A phenylalanine sits in a loop just beyond one of the strands of Cas2, a CRISPR-associated protein from Treponema sp., and the 65-residue minibinder we start with crowds around its ring. The structures and binding effects that follow are all computed, not measured, and may be mistaken.

The target sequence: MFVSIVLEPGSIDSARNIFNLLGHTGFKQIQKSCWENSSLSDADLTSLKKEMDRYTDYYDNIRIYQFPLEGKFVITELKEKKWRRLVLNSAQPKTGTSAGARRPVASKPAARPAAAPRQRPQR

The starting binder: GRLARVVAYLKYKDGSRKTLLPVTLNLDNPEEKEIYDELVDLRKILAKSYDKDRTLNIEIEEYEQ

The two are predicted to dock like this:
């Protein structure tokens, strides 16, 4: 899967530890606060989150953007040493299966080809 | 209400593309607004990439209902 990580370290020590971890894990820094990995496995991501939890404190902020080839888009946030997930299913969700079944659905058809004035896009 | 269409795609060195994320978000929904704001922030971060030929690209179009 393709993974982007945005890091806002709260200290020089945190920055050094996480930079080394990301480099060792095969991430490439694409700008001062963002790293990418185009071939990270789910198992490697799980291990990475575990190591990040060891090297961070209350003042570190991390956001992990998971772009799987199929399935769902996930944003994972570490803030104040608390992990939180935001999940967006890219596949058509089944009607009424999850409490958030009103997630934006790309299956709202391209029947909105142009910005229709004042009309609600389908779905 | 306000909607945003977000498209994320990978662009490879051979010129091929892979679309990852066509999604329409309802900006009046707090959960969807939060996801939208995160994608906007990521897009701004990507715009500052050292390499102008970016792998991950995010495009956003807003419109009204």
């Amino acid at each position: 899967m393709f993974v982007s990580i945005v890091l806002e370290p709260g200290s020089i020590d945190s920055a050094r530890n996480i930079f080394n971890l990301l480099g060792h894990t095969g991430f490439k820094q694409i700008q001062k606060s963002c790293w990418e990995n185009s071939s990270l496995s789910d198992a490697d991501l799980t291990s990475l989150k575990k190591e990040m939890d060891r090297y961070t404190d209350y003042y570190d902020n991390i956001r992990i953007y998971q772009f799987p080839l199929e399935g769902k888009f996930v944003i994972t946030e570490l803030k104040e040493k608390k992990w939180r997930r935001l999940v967006l299913n890219s596949a058509q969700p089944k009607t009424g299966t999850s409490a958030g079944a009103r997630r934006p659905v790309a299956s709202k058809p391209a029947a909105r080809p142009a910005a229709a004035p004042r009309q609600r896009p389908q779905r | 209400g306000r909607l945003a269409r977000v498209v994320a795609y990978l662009k490879y060195k051979d010129g091929s593309r892979k679309t990852l994320l066509p999604v329409t978000l309802n900006l009046d929904n707090p959960e969807e607004k939060e996801i939208y704001d995160e994608l906007v922030d990521l897009r701004k971060i990507l715009a500052k990439s050292y390499d102008k030929d970016r792998t991950l690209n995010i495009e956003i179009e807003e419109y009204e209902q």

That phenylalanine is the target's F67, and the binder meets it with A8, L20, L21, L42 and L56. The binder's helix lies across the target's strands, with acidic side chains facing the target's R63 and R84, and the loop after the helix runs alongside the target's I30 and Q31. Each round makes its swaps on the binder that is the running best and is judged against it.

Round 1 swaps N to W at position 26 and E to W at position 34, and the predicted effect is negative. Position 26 has no steady contact either way. In the helix, E34 forms a salt bridge with the target's R84. Tryptophan lies against the target's I75, R84 and L86 but has no charge, so the extra surface may not repay the lost pairing.

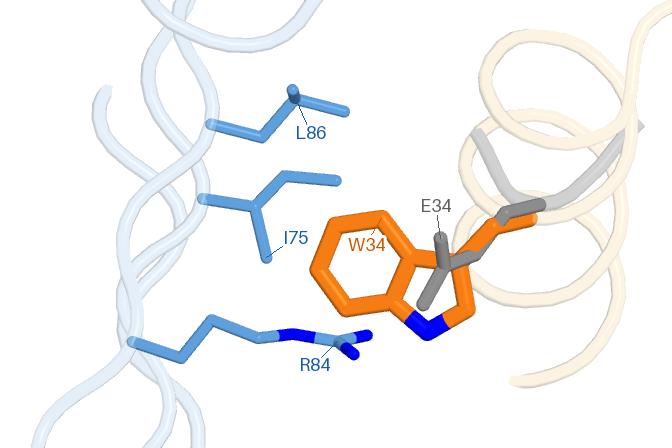
E to W at position 34 beside the target's I75, R84 and L86, with the old side chain in gray, the new one in orange and target residues in blue. Throughout, dashed lines are the polar contacts of just the one model drawn; the description keeps to bonds found in a majority of the models.

Round 2 tries K to E at position 18, L to S at position 21 and E to D at position 32. This variant is predicted to bind much more weakly. The binder's second strand gives up K18's contact with the target's L69 and L21's hold on F67 and F73, and the pose shifts. D32 only grazes the target's L88. A small polar serine is a poor cover for aromatic rings, which may account for much of the loss.

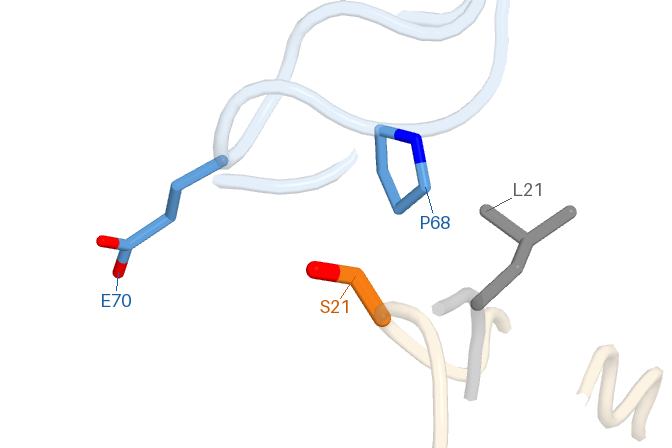
L to S at position 21 near the target's P68 and E70, with the old binder laid onto the new pose.

In round 3, L to W at position 10, E to S at position 34 and L to R at position 46 are expected to hurt badly. No reliable binding arrangement emerges, so there are no new contacts to read. The swaps disturb L10, which rests on the target's F2, remove the charge facing R84, and add one where L46 hardly reaches the target. Any of these could contribute.

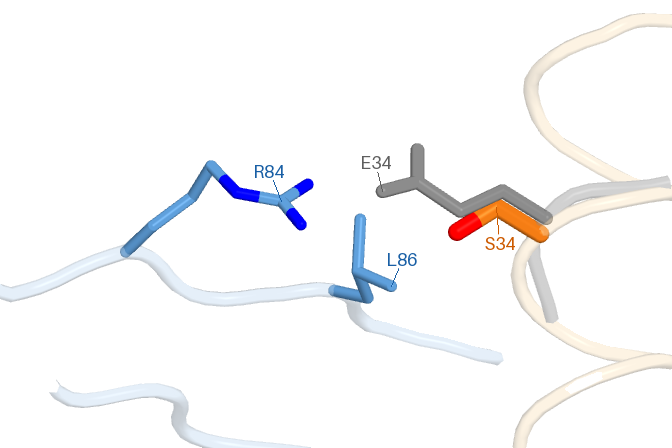
E to S at position 34 with the target's R84 and L86, the variant laid onto the earlier design's pose.

Round 4 pairs I to R at position 45 with L to N at position 56, and the predicted effect is strongly negative. Again the binder finds no convincing placement. I45 ordinarily nestles among the target's V6, Q31 and C34, and L56 against F2 and F67. A long, charged arginine seems ill suited to the largely nonpolar patch under position 45, though its effect is not isolated.

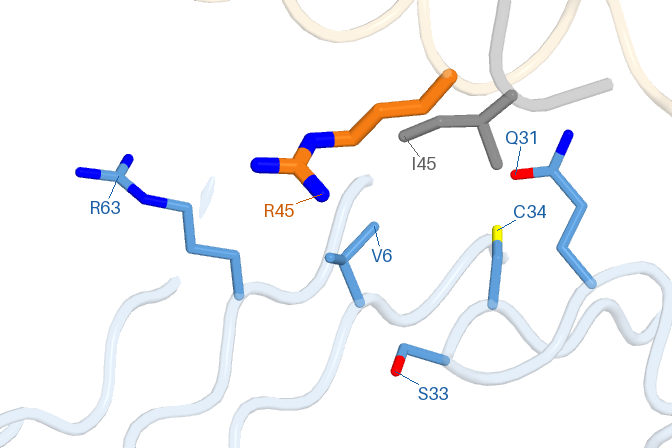
I to R at position 45 among the target's V6, Q31, S33, C34 and R63.

Round 5 brings K to E at position 18, E to R at position 38 and L to W at position 42. Predicted binding is far weaker. E38 pairs with the target's R63 and hydrogen bonds to Y65. Arginine gains a salt bridge with the target's E77 but sets a positive charge near R63 and R84, probably a bad trade. W42 keeps the contacts with Y65 and F67 and reaches S4, while E18 loses L69 and the binder shifts.

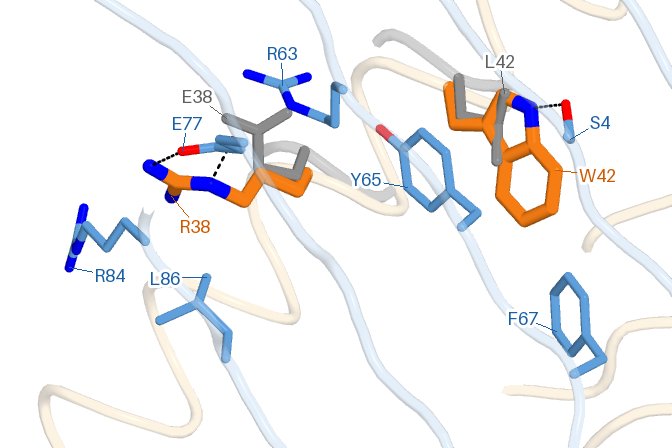
E to R at position 38 and L to W at position 42, with the target's S4, R63, Y65, F67, E77, R84 and L86.

Round 6 swaps E to T at position 34 and L to Y at position 56, with a large negative predicted effect. Threonine still touches the target's L86 but cannot pair with R84. Tyrosine meets the target's F2 and F67 as leucine does, yet the pose moves and the binder's I45 stops packing against Q31. The missing salt bridge is again a suspect.

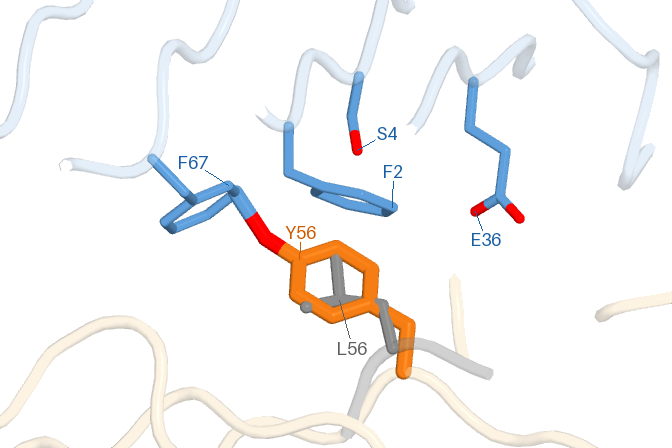
L to Y at position 56 near the target's F2, S4, E36 and F67, with the old binder laid onto the new pose.

Round 7 combines E to Q at position 32, Y to L at position 50 and L to H at position 56, and is expected to hurt. In the binder's loop, L50 keeps the backbone hydrogen bond to the target's I30 but loses tyrosine's packing on I30 and Q31 and its bond to the K32 backbone. H56 stays against F2 and F67 and adds a hydrogen bond to E36, and Q32 makes no lasting contact. The loop's losses may outweigh the gain.

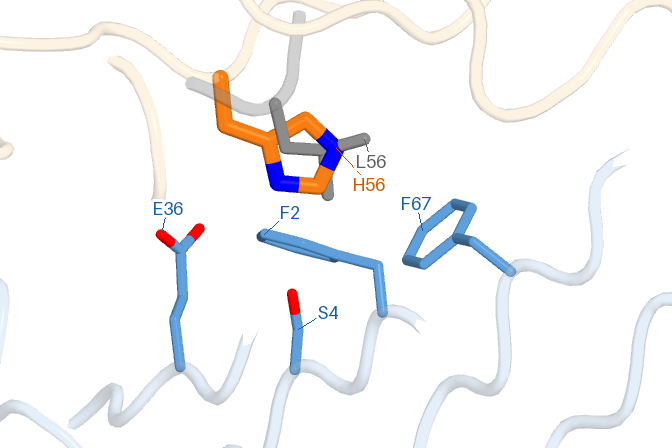
L to H at position 56 with the target's F2, S4, E36 and F67.

With L to Y at position 3 and Y to K at position 50, the round 8 variant is predicted to bind more weakly. Position 3 stays off the interface. K50 loses all of tyrosine's contacts, even the backbone bond to the target's I30, which suggests that the loop is less well anchored in the shifted pose.

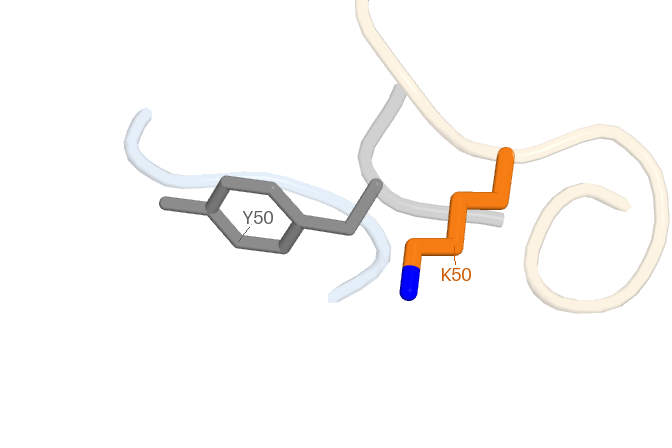
Y to K at position 50, with the old binder laid onto the new pose and no target residue close enough to draw.

Round 9 makes the swaps K to A at position 18, I to L at position 35 and L to F at position 42. The predicted effect is negative. A18 lets go of the target's L69, while L35 keeps L86 and L88. The ring at position 42 stays on Y65 but meets S4 and V6 in place of F67, and the binder's E38 loses its hydrogen bond to Y65. As in round 5, extra bulk here may push the helix out of place.

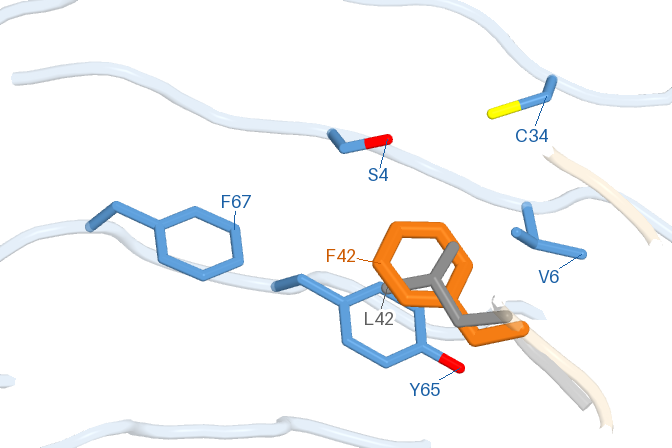
L to F at position 42 with the target's S4, V6, C34, Y65 and F67.

Round 10 tests T to E at position 24, L to H at position 39 and S to Y at position 49, which are expected to hurt a great deal. No trustworthy complex is modelled. T24 has no steady contact to lose, but L39 leans on the target's F73 and S49 just brushes I30 and Q31. A more polar group at 39 or crowding at 49 could be responsible.

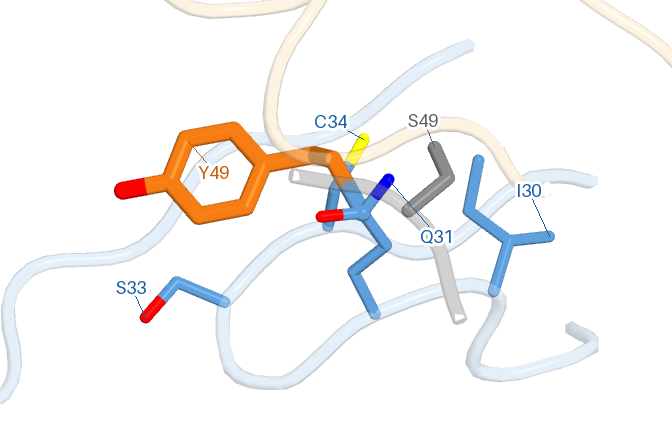
S to Y at position 49 with the target's I30, Q31, S33 and C34.

Round 11 swaps P to N at position 22 and L to W at position 46, and this variant is predicted to bind more tightly. Where leucine scarcely reaches the target, tryptophan spans its F2, S4 and F67 and hydrogen bonds to S4. The pose adjusts: the binder's L56 leaves F67, L20 picks up F2, and S49 bonds to the I30 backbone. N22 only skims the target's Q92, so filling spare room at 46 is the likelier cause. Both swaps enter the running best.

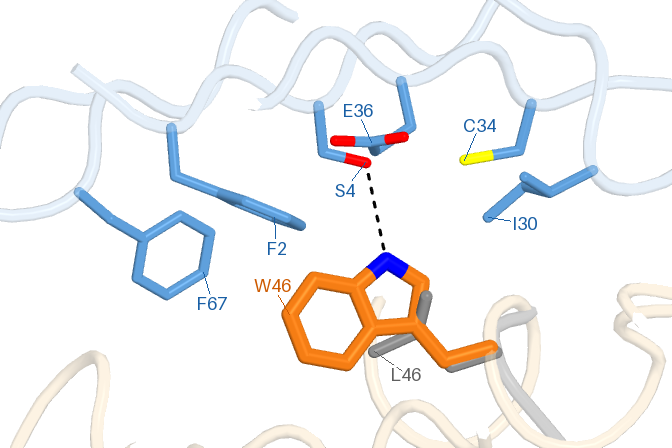
L to W at position 46 with the target's F2, S4, I30, C34, E36 and F67.

Round 12 tries K to R at position 18, E to D at position 38 and S to A at position 49, and the predicted effect is sharply negative. Position 18 now lacks steady contact with either residue. D38 keeps the salt bridge to the target's R63 and packs against Y65, but drops glutamate's hydrogen bond to it. A49 has no hydroxyl for the I30 backbone. Those lost bonds may matter, but hardly explain so large a fall.

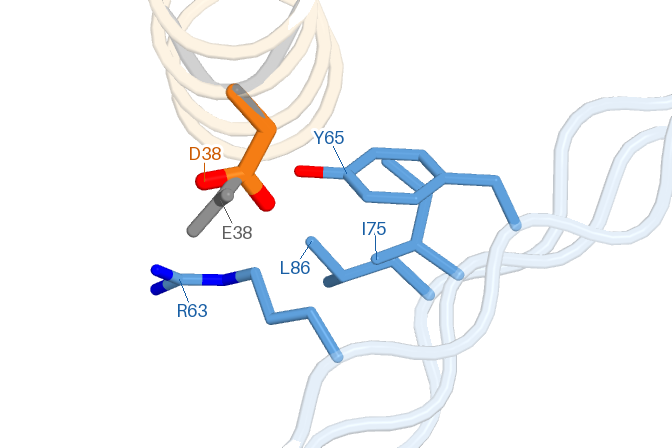
E to D at position 38 with the target's R63, Y65, I75 and L86, the old binder laid onto the new pose.

In round 13, E to L at position 34 and S to L at position 49 weaken predicted binding. The leucines still touch the target's L86 and I30 respectively, but the salt bridge to R84 and the hydrogen bond to the I30 backbone are gone. Nonpolar contact seems a poor substitute for these polar links.

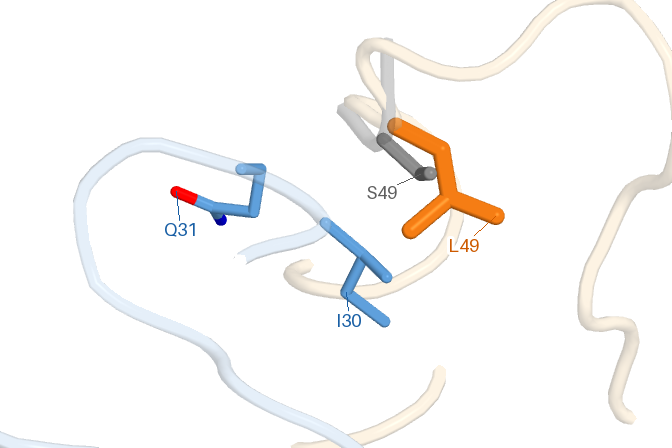
S to L at position 49 beside the target's I30 and Q31, with the old binder laid onto the new pose.

Round 14 swaps E to D at position 38, L to H at position 56 and N to H at position 57. The predicted effect is positive. D38 holds the target's R63, packs against Y65 and makes a backbone hydrogen bond with it, without glutamate's unfavorable closeness to E77. H56 keeps leucine's contact with I30 and adds a hydrogen bond to the target's E36, while H57 has no steady partner. As the pose shifts, the binder's D41 pairs with R63, and W46 packs on F67 but no longer on F2 or S4.

All three swaps join the running best. D38 and H56 have each appeared in a losing variant, so their value may depend on the accompanying swaps, and neither can take the credit alone.

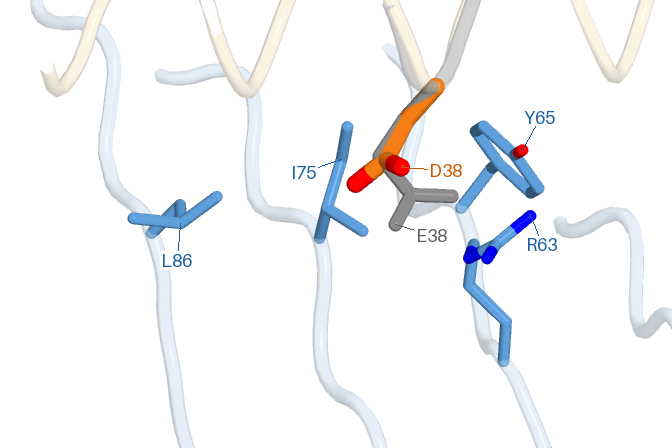
E to D at position 38 with the target's R63, Y65, I75 and L86, the old binder laid onto the new pose.

Round 15 makes Y to V at position 50 and Y to L at position 63, leaving predicted binding about the same. Valine loses the packing on the target's I30 and Q31 but keeps the backbone bond to I30, and the binder's position 63 is off the interface. The ring at 50 thus looks dispensable in this design, though the running best retains it.

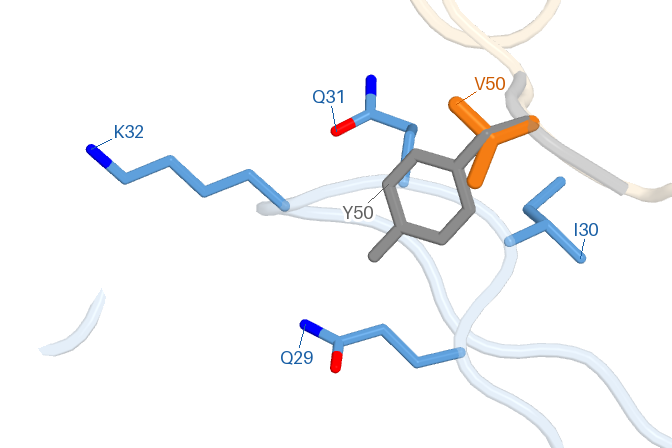
Y to V at position 50 with the target's Q29, I30, Q31 and K32.

With E to D at position 34 and L to W at position 39, round 16 is predicted to bind far more weakly. D34 keeps the charge but loses the target's R84 and L86, presumably because it is too short. W39 reaches L88 as well as F73, but the pose moves, parting the binder's D38 from Y65 and D41 from R63.

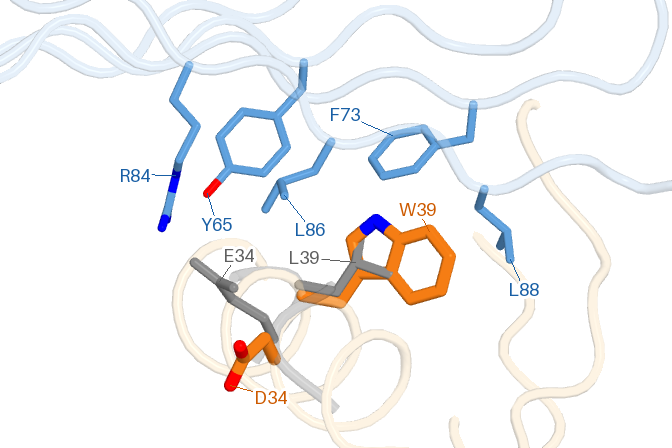
L to W at position 39 and E to D at position 34, with the target's Y65, F73, R84, L86 and L88.

Round 17 swaps E to Q at position 61 and Y to M at position 63, and the predicted effect is essentially neutral. Both lie on the binder's third strand, with no steady hold on the target before or after.

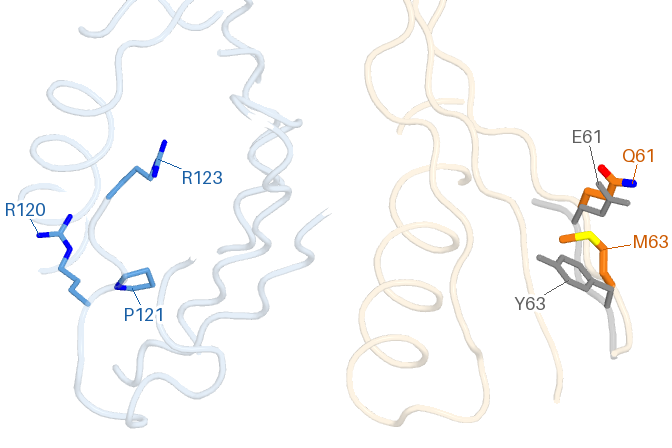
Y to M at position 63 and E to Q at position 61, with the target's R120, P121 and R123.

Round 18 combines S to T at position 49, R to Q at position 54 and E to P at position 61, and is expected to hurt. Despite its hydroxyl, T49 loses the bond to the target's I30 backbone. Q54 gives up arginine's salt bridge with the target's E36 and hydrogen bond to S38, and the binder's D51 separates from K28. The loop's thinner polar network is a plausible cause, though proline could also disturb the third strand without touching the target.

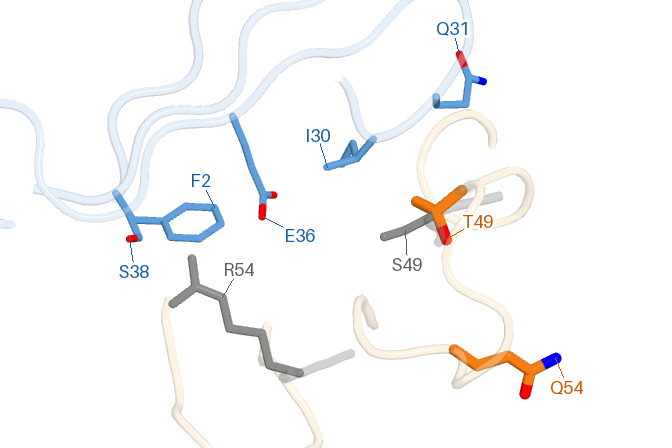
S to T at position 49 and R to Q at position 54, with the target's F2, I30, Q31, E36 and S38.

The overall best is the design from round 14, which carries N22, D38, W46, H56 and H57. Its modelled interface is confident, and it is predicted to bind far more tightly than the starting binder.

Its sequence: GRLARVVAYLKYKDGSRKTLLNVTLNLDNPEEKEIYDDLVDLRKIWAKSYDKDRTHHIEIEEYEQ

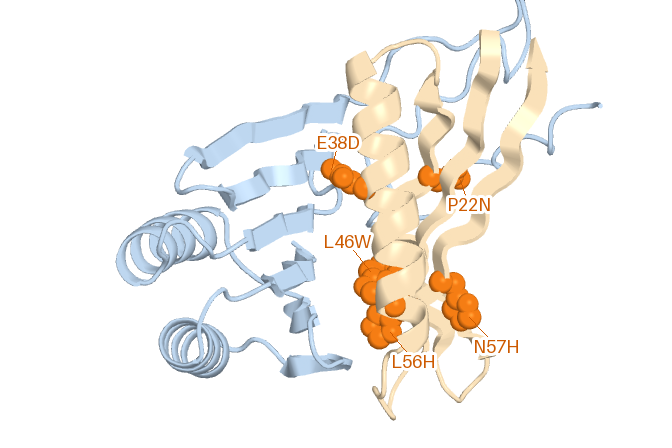
The whole final complex, with the target in pale blue, the binder in pale orange and the side chains that differ from the start as orange spheres.

Against this target, the predictions favor a nonpolar center flanked by matched charges, though swaps made in groups leave each position's share uncertain. Binder leucines at 20, 21, 39 and 42 cover the target's Y65, F67 and F73, I35 lies on F73, I75 and L86, and I45 sits against V6 and C34. Position 46 has room for tryptophan beside F67. Along the helix, the favored arrangement is glutamate at 34 for the target's R84, and acids at 38 and 41 for R63.

In the binder's loop and the strand after it, the predictions favor serine at 49 and a backbone bond from 50 to the target's I30, aspartates at 51 and 53 for K28, and R54 and H56 for E36. They count against replacing E34 or S49, even with close relatives, against a positive charge at 38, against larger rings at 39 or 42, and against polar or charged side chains at 21 or 45.